Student: The target is shikimate kinase from Litorivicinus lipolyticus: MGSGKSTIGYRLAQSLDWAFCDTDKQIEEATGADIPWIFEKEGEAGFRRRERTALLDSLGRRGSIVSTGGGVVELAENRADLIASDAFVIYLKATPAELARRVGNDPNRPLLQGDDPVAVLTRLLNRRGAWYEAVASHTAHTDRMNPKTLSDSLLERIATL

The starting design is a 91-residue minibinder: GDDLADILRLDADDIGIIIIRIRPEEIVALAAAAARAEGDGDDYADKRFVPQPDGSALVVDPNGRPLETFSPRRVRRLYRRGIERILRRQR

Backbone model:
Amino acid sequence: MGSGKSTIGYRLAQSLDWAFCDTDKQIEEATGADIPWIFEKEGEAGFRRRERTALLDSLGRRGSIVSTGGGVVELAENRADLIASDAFVIYLKATPAELARRVGNDPNRPLLQGDDPVAVLTRLLNRRGAWYEAVASHTAHTDRMNPKTLSDSLLERIATL
Amino acid sequence: GDDLADILRLDADDIGIIIIRIRPEEIVALAAAAARAEGDGDDYADKRFVPQPDGSALVVDPNGRPLETFSPRRVRRLYRRGIERILRRQR
Repeated sequence: MGSGKSTIGYRLAQSLDWAFCDTDKQIEEATGADIPWIFEKEGEAGFRRRERTALLDSLGRRGSIVSTGGGVVELAENRADLIASDAFVIYLKATPAELARRVGNDPNRPLLQGDDPVAVLTRLLNRRGAWYEAVASHTAHTDRMNPKTLSDSLLERIATL
Repeated sequence: GDDLADILRLDADDIGIIIIRIRPEEIVALAAAAARAEGDGDDYADKRFVPQPDGSALVVDPNGRPLETFSPRRVRRLYRRGIERILRRQR
């Protein structure tokens, strides 16, 4: 059940025959390391610098659909650049309970298994939610939506650009 | 704080944003597909559509000879119809 930003971004790109870019993958390819390794060796500040570089590169490109990591809004400079850009920014909003359900159903994401995922996600969204809303051109409410329905609704919105 | 743990737990790609930067070439490509579908097909089958700075599209033959110009309004109407065709095909 892939209703996350990368799954939806990829579906949109395929539907439109546009390029797709994932900034987390871009960071991993550029460094040759996975993101947990980057955090361990360079700390959060190091990762945020790389994340900002990938964002700026994405904002300088046209003709693509770009998915970003959830932490992209942590830096105020990134929020300012997103707001000032002419990019169309979509926030894929879901409740903490729905996000926990999606993570729990994905065998490739065991990292949230040991803690109370709803509590963790609630705390994260309390910290970041206003930032996502502030940078978004469009907020899509994704609870209980399957990927096809969600991507179709976004295509209808993209048609008005 | 807890950002490493949060990042690792959120590394599921379920929270975040999608950024769309659309180029004139993509707009015109969708408009061209719609124009080919709306005509009898032969009117534009071998033509190229070249985006212009003002939002119009120059229609050229295979040798690059200009044939006509689609107004910016016509380009945007066809663009919207091009996306609607994608939606109908995906039903």

Where do they meet?

Tutor: The binder's strand, residues 17 to 21, pairs with target strands around V66 and I90. Its first helix lies by target K5, F39 and R109, and its fourth rests on target L16, L155 and A159. All structures and binding effects here are computed rather than measured.

Student: The first design is D3H+I83V+I86Y+Q90Y. Binder D3 has no stable contact. In the fourth helix, I83 touches target L155, I158 and A159, I86 touches target S15 and L16, and Q90 hydrogen-bonds to target S15 and D152. What happens?

Tutor: It is a poorer predicted binder, so the start remains the current lead. H3 reaches target L112 and D115, but V83 trades target L155 and I158 for L16, Y86 leaves L16, and Y90 loses those hydrogen bonds. A looser fourth helix may be responsible, though no mutation is isolated.

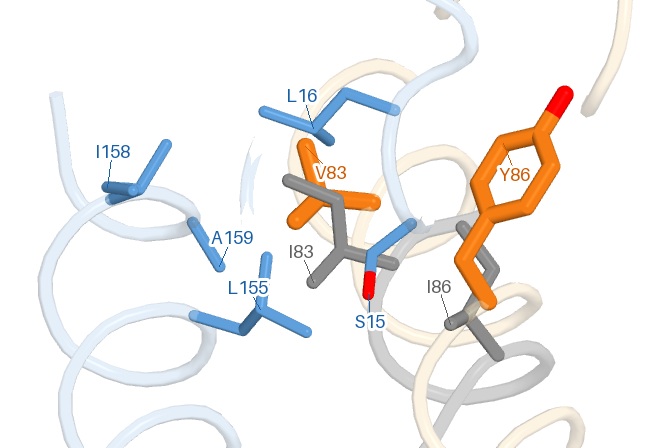
I83V+I86Y near target S15, L16, L155, I158 and A159, with old side chains gray, new ones orange and target residues blue. Only one of the repeated predictions is pictured each time, with dashes for its possible hydrogen bonds; the text follows the consensus of the predictions, so the two can differ.

Student: What about D3N alone, at that first-helix position without a steady partner?

Tutor: Predicted affinity is essentially unchanged, and the lead stays. N3 finds no lasting partner either, suggesting that this charge matters little.

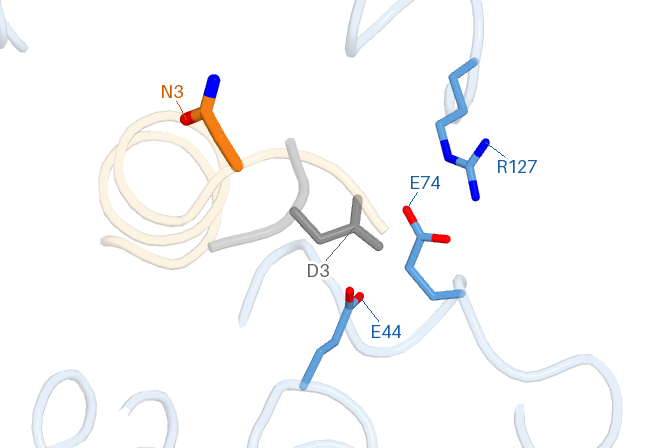
D3N with target E44, E74 and R127.

Student: In the binder's strand, I17 lies against target T68, V72, L82, V89 and Y91. How does I17F fare?

Tutor: Predicted affinity rises, making this the current lead. F17 keeps the backbone hydrogen bond to target T68 and exchanges packing on T68 and L82 for V73, Y132 and V135. The larger ring probably fills this hydrophobic, partly aromatic pocket more completely.

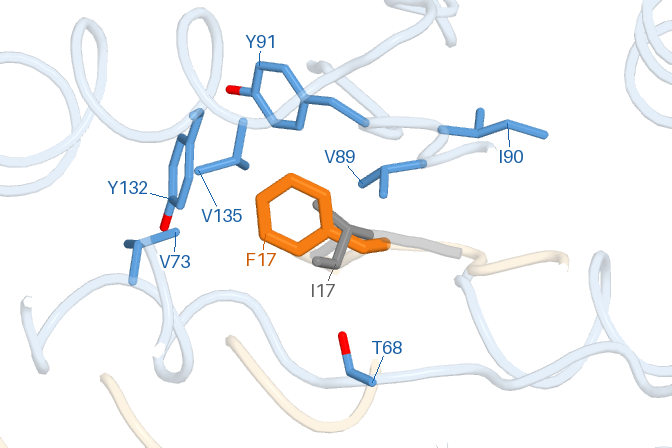
I17F among target T68, V73, V89, Y91, Y132 and V135.

Student: Its neighbor I18 touches target I8, G9, L12, I90 and L92. What does I18F do?

Tutor: It is predicted to be tolerated, with no clear change, and is not adopted. The ring leaves target L12 and adds K5, I65, S67 and L154. There seems to be room for it, but wider contact need not bring a gain.

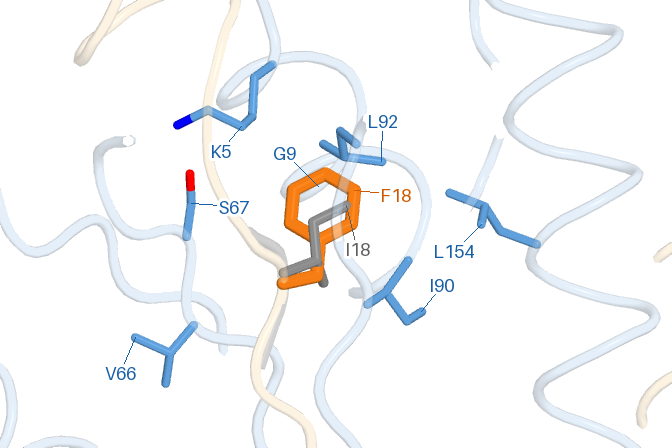
I18F among target K5, G9, S67, I90, L92 and L154.

Student: Binder I83 now sits against target L16, L155, I158 and A159. And I83L?

Tutor: That brings a large predicted loss, so isoleucine stays. L83 retains only target I158 and A159, and binder I86 loses target L16. Leucine has the same size but branches farther from the backbone, so this patch apparently depends on shape as well as hydrophobicity.

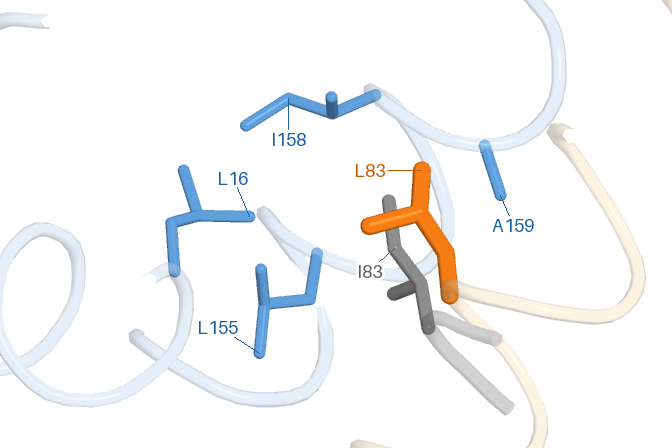
I83L beside target L16, L155, I158 and A159.

Student: Back at binder I18, among target I8, L12, I90 and L92, what comes of I18T?

Tutor: Predicted affinity falls, and the lead is unchanged. T18 keeps the backbone bond to target I90 but loses the packing. Threonine is probably too small and polar for a space that accepts isoleucine or phenylalanine.

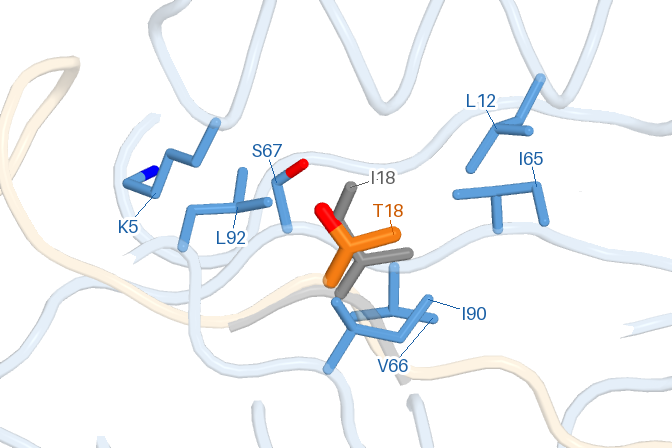
I18T near target K5, L12, I65, I90 and L92.

Student: Next is L8R+I18F+E26N+L87R. Besides I18 in its pocket, this changes L8 on target I35, F39 and F47, second-helix E26 on target W18 and G63, and L87 on target D152, L155 and E156.

Tutor: This is a better predicted binder and becomes the current lead. R87 forms a salt bridge with target D152 while still touching L155 and E156, and F18 repeats its wider packing. R8 keeps only target F39, and N26 only target W18. Arginine plausibly suits the acidic patch, but the gain belongs to the whole set.

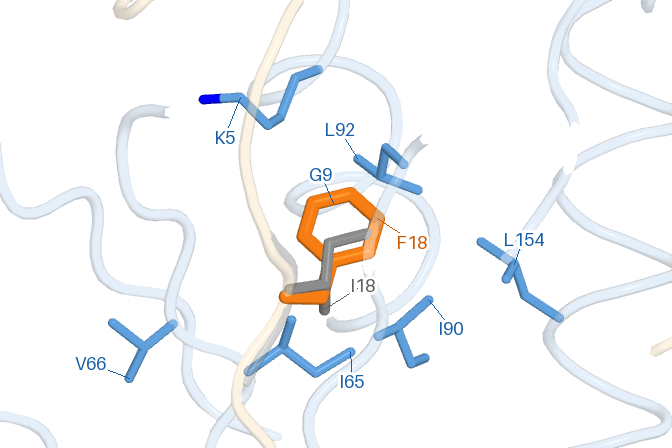
I18F with target K5, G9, I65, I90, L92 and L154.

Student: Consider L10A+F17M+F18I+I83V. Binder L10 touches target V103, F17 and F18 occupy their strand pockets, and I83 here touches target L155 and A159.

Tutor: Predicted affinity falls sharply, and nothing carries forward. A10 loses target V103, though its backbone bonds to R109. M17 loses target V72 and Y91, I18 reaches less widely, and V83 still packs. Removing the ring at 17 may contribute, but these mutations cannot be separated.

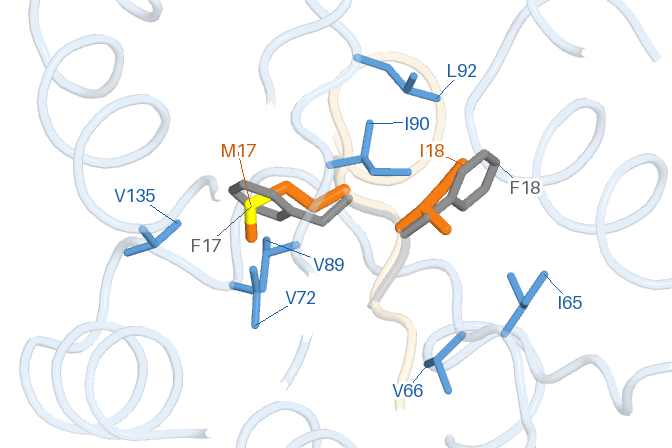
F17M+F18I among target I65, V72, V89, I90, L92 and V135.

Student: Binder D14, ending the first helix, forms a salt bridge with target R109. What about D14Y?

Tutor: The prediction is about level, so D14 stays. Y14 instead lies against target R102 and V103 and hydrogen-bonds to D106, perhaps compensating for the lost bridge.

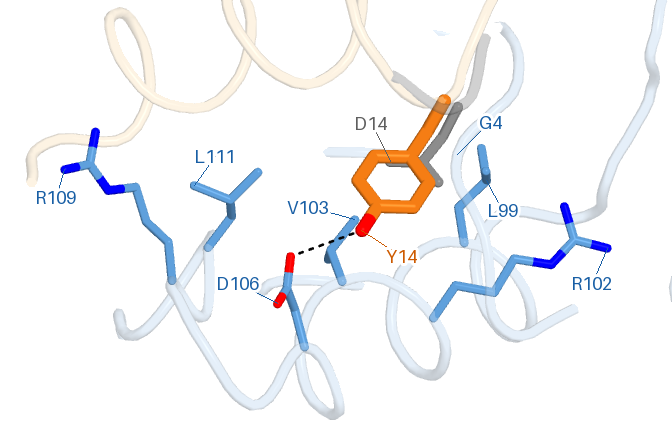
D14Y near target R102, V103, D106 and R109.

Student: How about D13N+I15V+I83D? Binder D13 makes a backbone bond with target K5, loop residue I15 touches target G70, L99 and Y132, and I83 meets target L155 and A159.

Tutor: The set is predicted to be severely damaging and is dropped. No reliable bound arrangement emerges, so there are no new contacts to interpret. A charge in the hydrophobic patch at binder position 83 is one plausible cause.

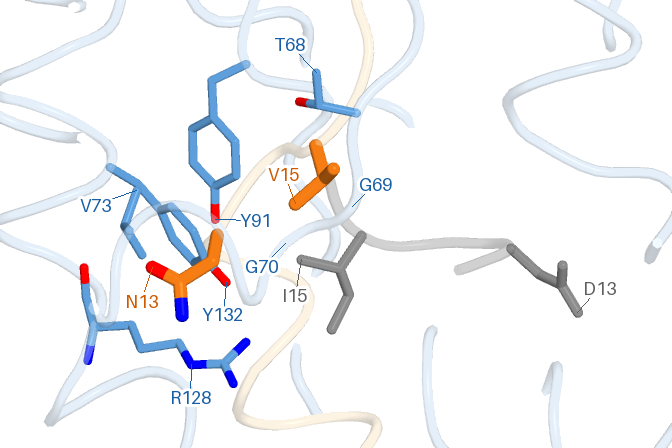
I15V+D13N, with the variant laid onto the earlier design's pose, near target T68, G70, R128 and Y132.

Student: I15L+I22P+R23S changes the loops flanking the strand. I15 has those same partners, I22 touches target W18, and R23 touches target R62 and G63. The result?

Tutor: A predicted gain, and this becomes the current lead. L15 keeps target L99 and a backbone bond to G70, leaves Y132, and gains a backbone bond to K5. P22 adds target L161 alongside W18, while S23 retains target R62. Proline may steady the strand's exit, although its share is unknown.

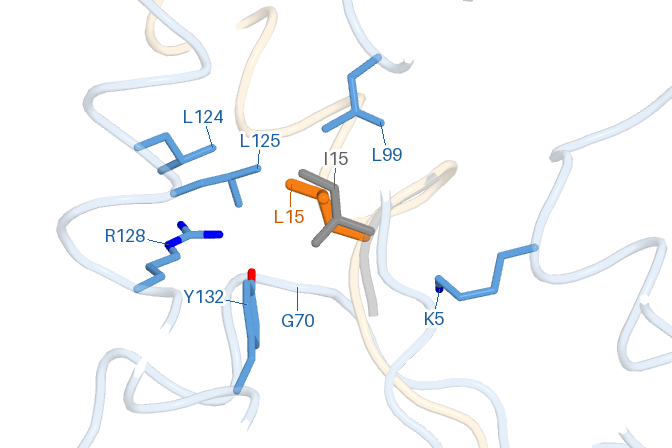
I15L among target K5, G70, L99 and Y132.

Student: What of D6L+R8L+F18I+R87L? Binder D6 contacts target L111 and L112, R8 touches target F39, F18 fills its pocket, and R87 pairs with target D152.

Tutor: Predicted affinity holds roughly steady, and the lead stands. L6 shifts to target V103, P117, V120 and L121, and L8 adds target P36. I18 packs more narrowly and L87 loses the salt bridge. New hydrophobic contacts may offset the losses, or each change may matter little.

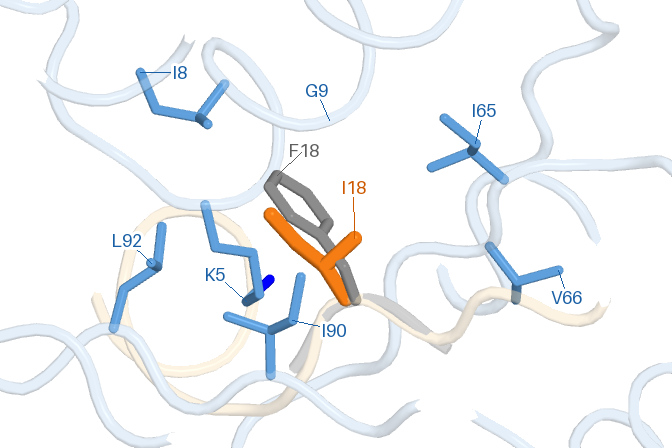
F18I among target K5, I8, G9, I65, I90 and L92.

Student: In the fourth helix, R76 hydrogen-bonds to the backbone of target L161, while I83 and I86 cover the patch around target L16. How does R76I+I83V+I86E do?

Tutor: It is a much poorer predicted binder and is set aside. None of the new residues holds a stable contact, and binder R80 loses target A159. Since V83 does pack in other designs, the combination probably loosens this helix from the target.

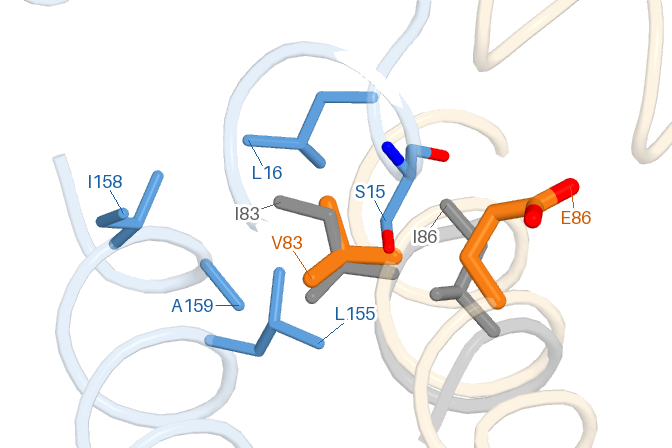
I83V+I86E beside target S15, L16, L155, I158 and A159.

Student: Now I20E+R76M+Y79E+R91E. Strand residue I20 touches target I65, I158 and L161. R76 and Y79 bond to the target backbone at L161 and I158, and terminal R91 pairs with target D152.

Tutor: The predicted loss is large, leaving the lead in place. The binder cannot be placed with confidence, so any explanation is tentative. Burying glutamate at 20 is likely costly, and E91 could repel target D152.

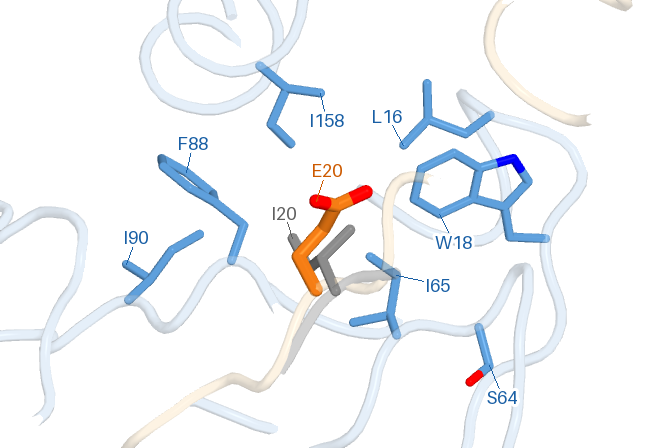
I20E near target W18, I65, F88, I90 and I158.

Student: And R8Y+L15F+G16N+Y79E? Binder R8 touches target F39, L15 has backbone bonds to target K5 and G70, G16 has one to target L92, and Y79 contacts target I158 and A159.

Tutor: Predicted affinity drops steeply, so none is kept. Y8 gains contacts including target D24 and F47, F15 reaches target L124, L125 and Y132, and N16 rests against target L92. However, position 15 loses its backbone bonds and E79 disengages. Those losses may outweigh the added packing, though the cause is not isolated.

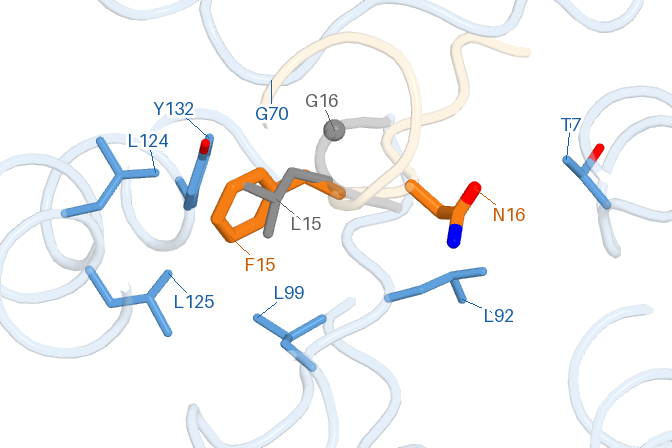
L15F+G16N among target G70, L92, L99, L124, L125 and Y132.

Student: Binder A12, in the first helix, bonds through its backbone to target K5. What does A12S change?

Tutor: Hardly anything in predicted affinity, so A12 remains. Serine keeps that bond and adds one to target D24. The new bond may merely replace bonds with water.

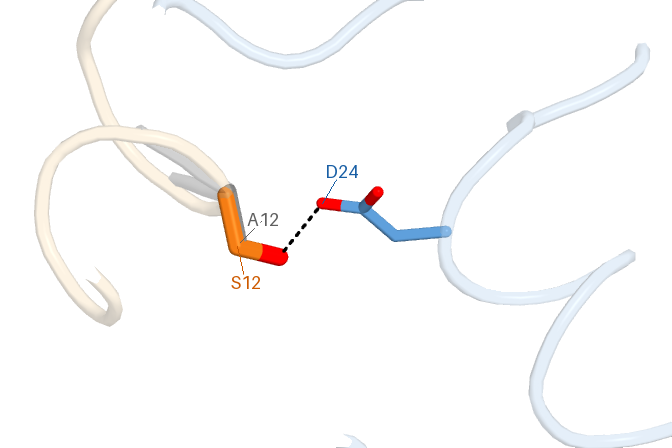
A12S beside target D24.

Student: What happens with D14S, at the binder aspartate that pairs with target R109?

Tutor: It is predicted to be neutral and is not adopted. S14 only grazes target M1, K5 and L99, and binder D13 also loses its bridge to target R109. Together with D14Y, this suggests the bridge from position 14 contributes little.

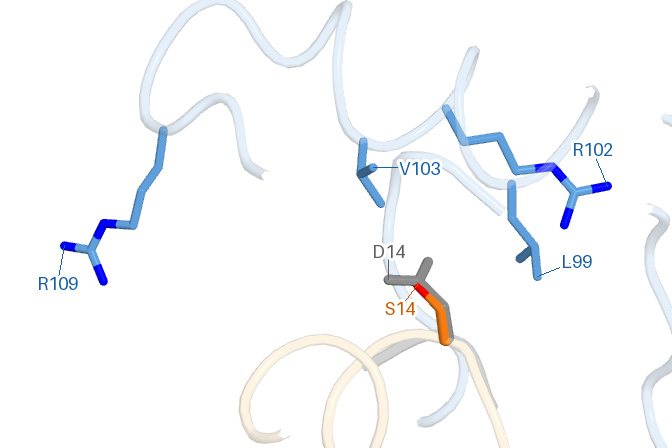
D14S near target L99, R102, V103 and R109.

Student: Binder P22 rests on target W18 and L161. What about P22E?

Tutor: That is predicted to be damaging, so proline stays. E22 keeps target L161 and a backbone bond to R62 but loses W18. Both isoleucine and proline touch that tryptophan, suggesting a preference for a nonpolar side chain here.

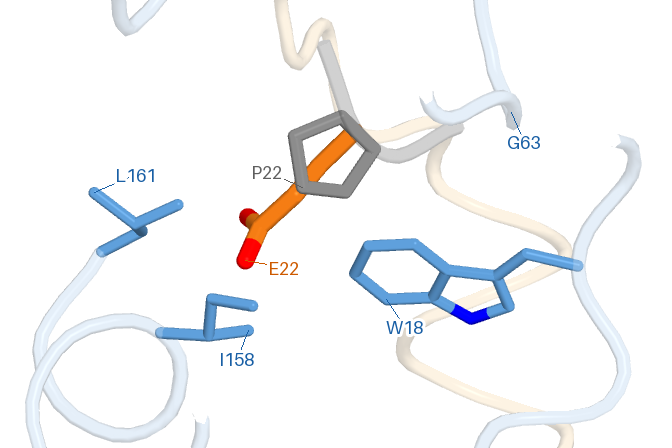
P22E beside target W18, G63, I158 and L161.

Student: Which design is best overall?

Tutor: The one carrying L8R+I15L+I17F+I18F+I22P+R23S+E26N+L87R, a far better predicted binder than the start, with a confidently modelled interface: GDDLADIRRLDADDLGFFIIRPSPENIVALAAAAARAEGDGDDYADKRFVPQPDGSALVVDPNGRPLETFSPRRVRRLYRRGIERIRRRQR

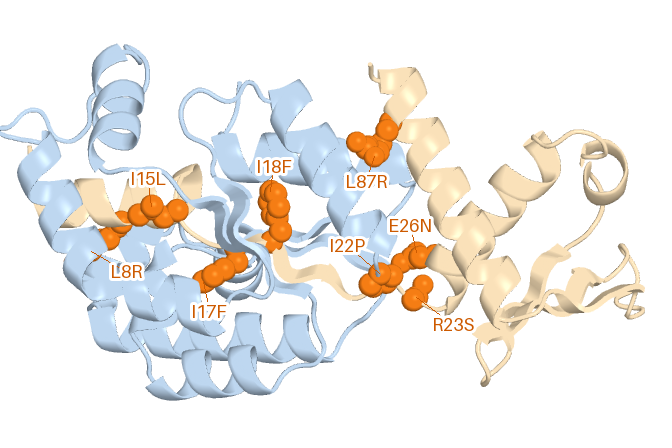
The whole final complex, with the target pale blue, the binder pale orange and side chains that differ from the start as orange spheres.

Student: So what does this target want from a binder?

Tutor: The predictions favor a strand that pairs with the target's backbone and fills the adjoining hydrophobic pockets. Phenylalanine at binder position 17 is the only gain traced to a single mutation. Position 18 accepts isoleucine or phenylalanine, while I19 and I20 supply further nonpolar packing. At the strand's ends, the favored design has leucine at 15, with its backbone bonds intact, and proline at 22 against target W18.

The fourth helix appears to be another anchor, with isoleucine at 83 and, on evidence from combined mutations, R76, Y79 and I86. Arginine at 87 complements target D152 but does not look essential. Binder positions 3, 12 and 14 tolerate the substitutions tried singly.

The predictions argue against threonine at 18, glutamate at 22 and even leucine at 83. Every combination placing an acidic residue at 20, 79, 83 or 86 also fares much worse, so these positions are best kept hydrophobic or aromatic and closely fitted to the target.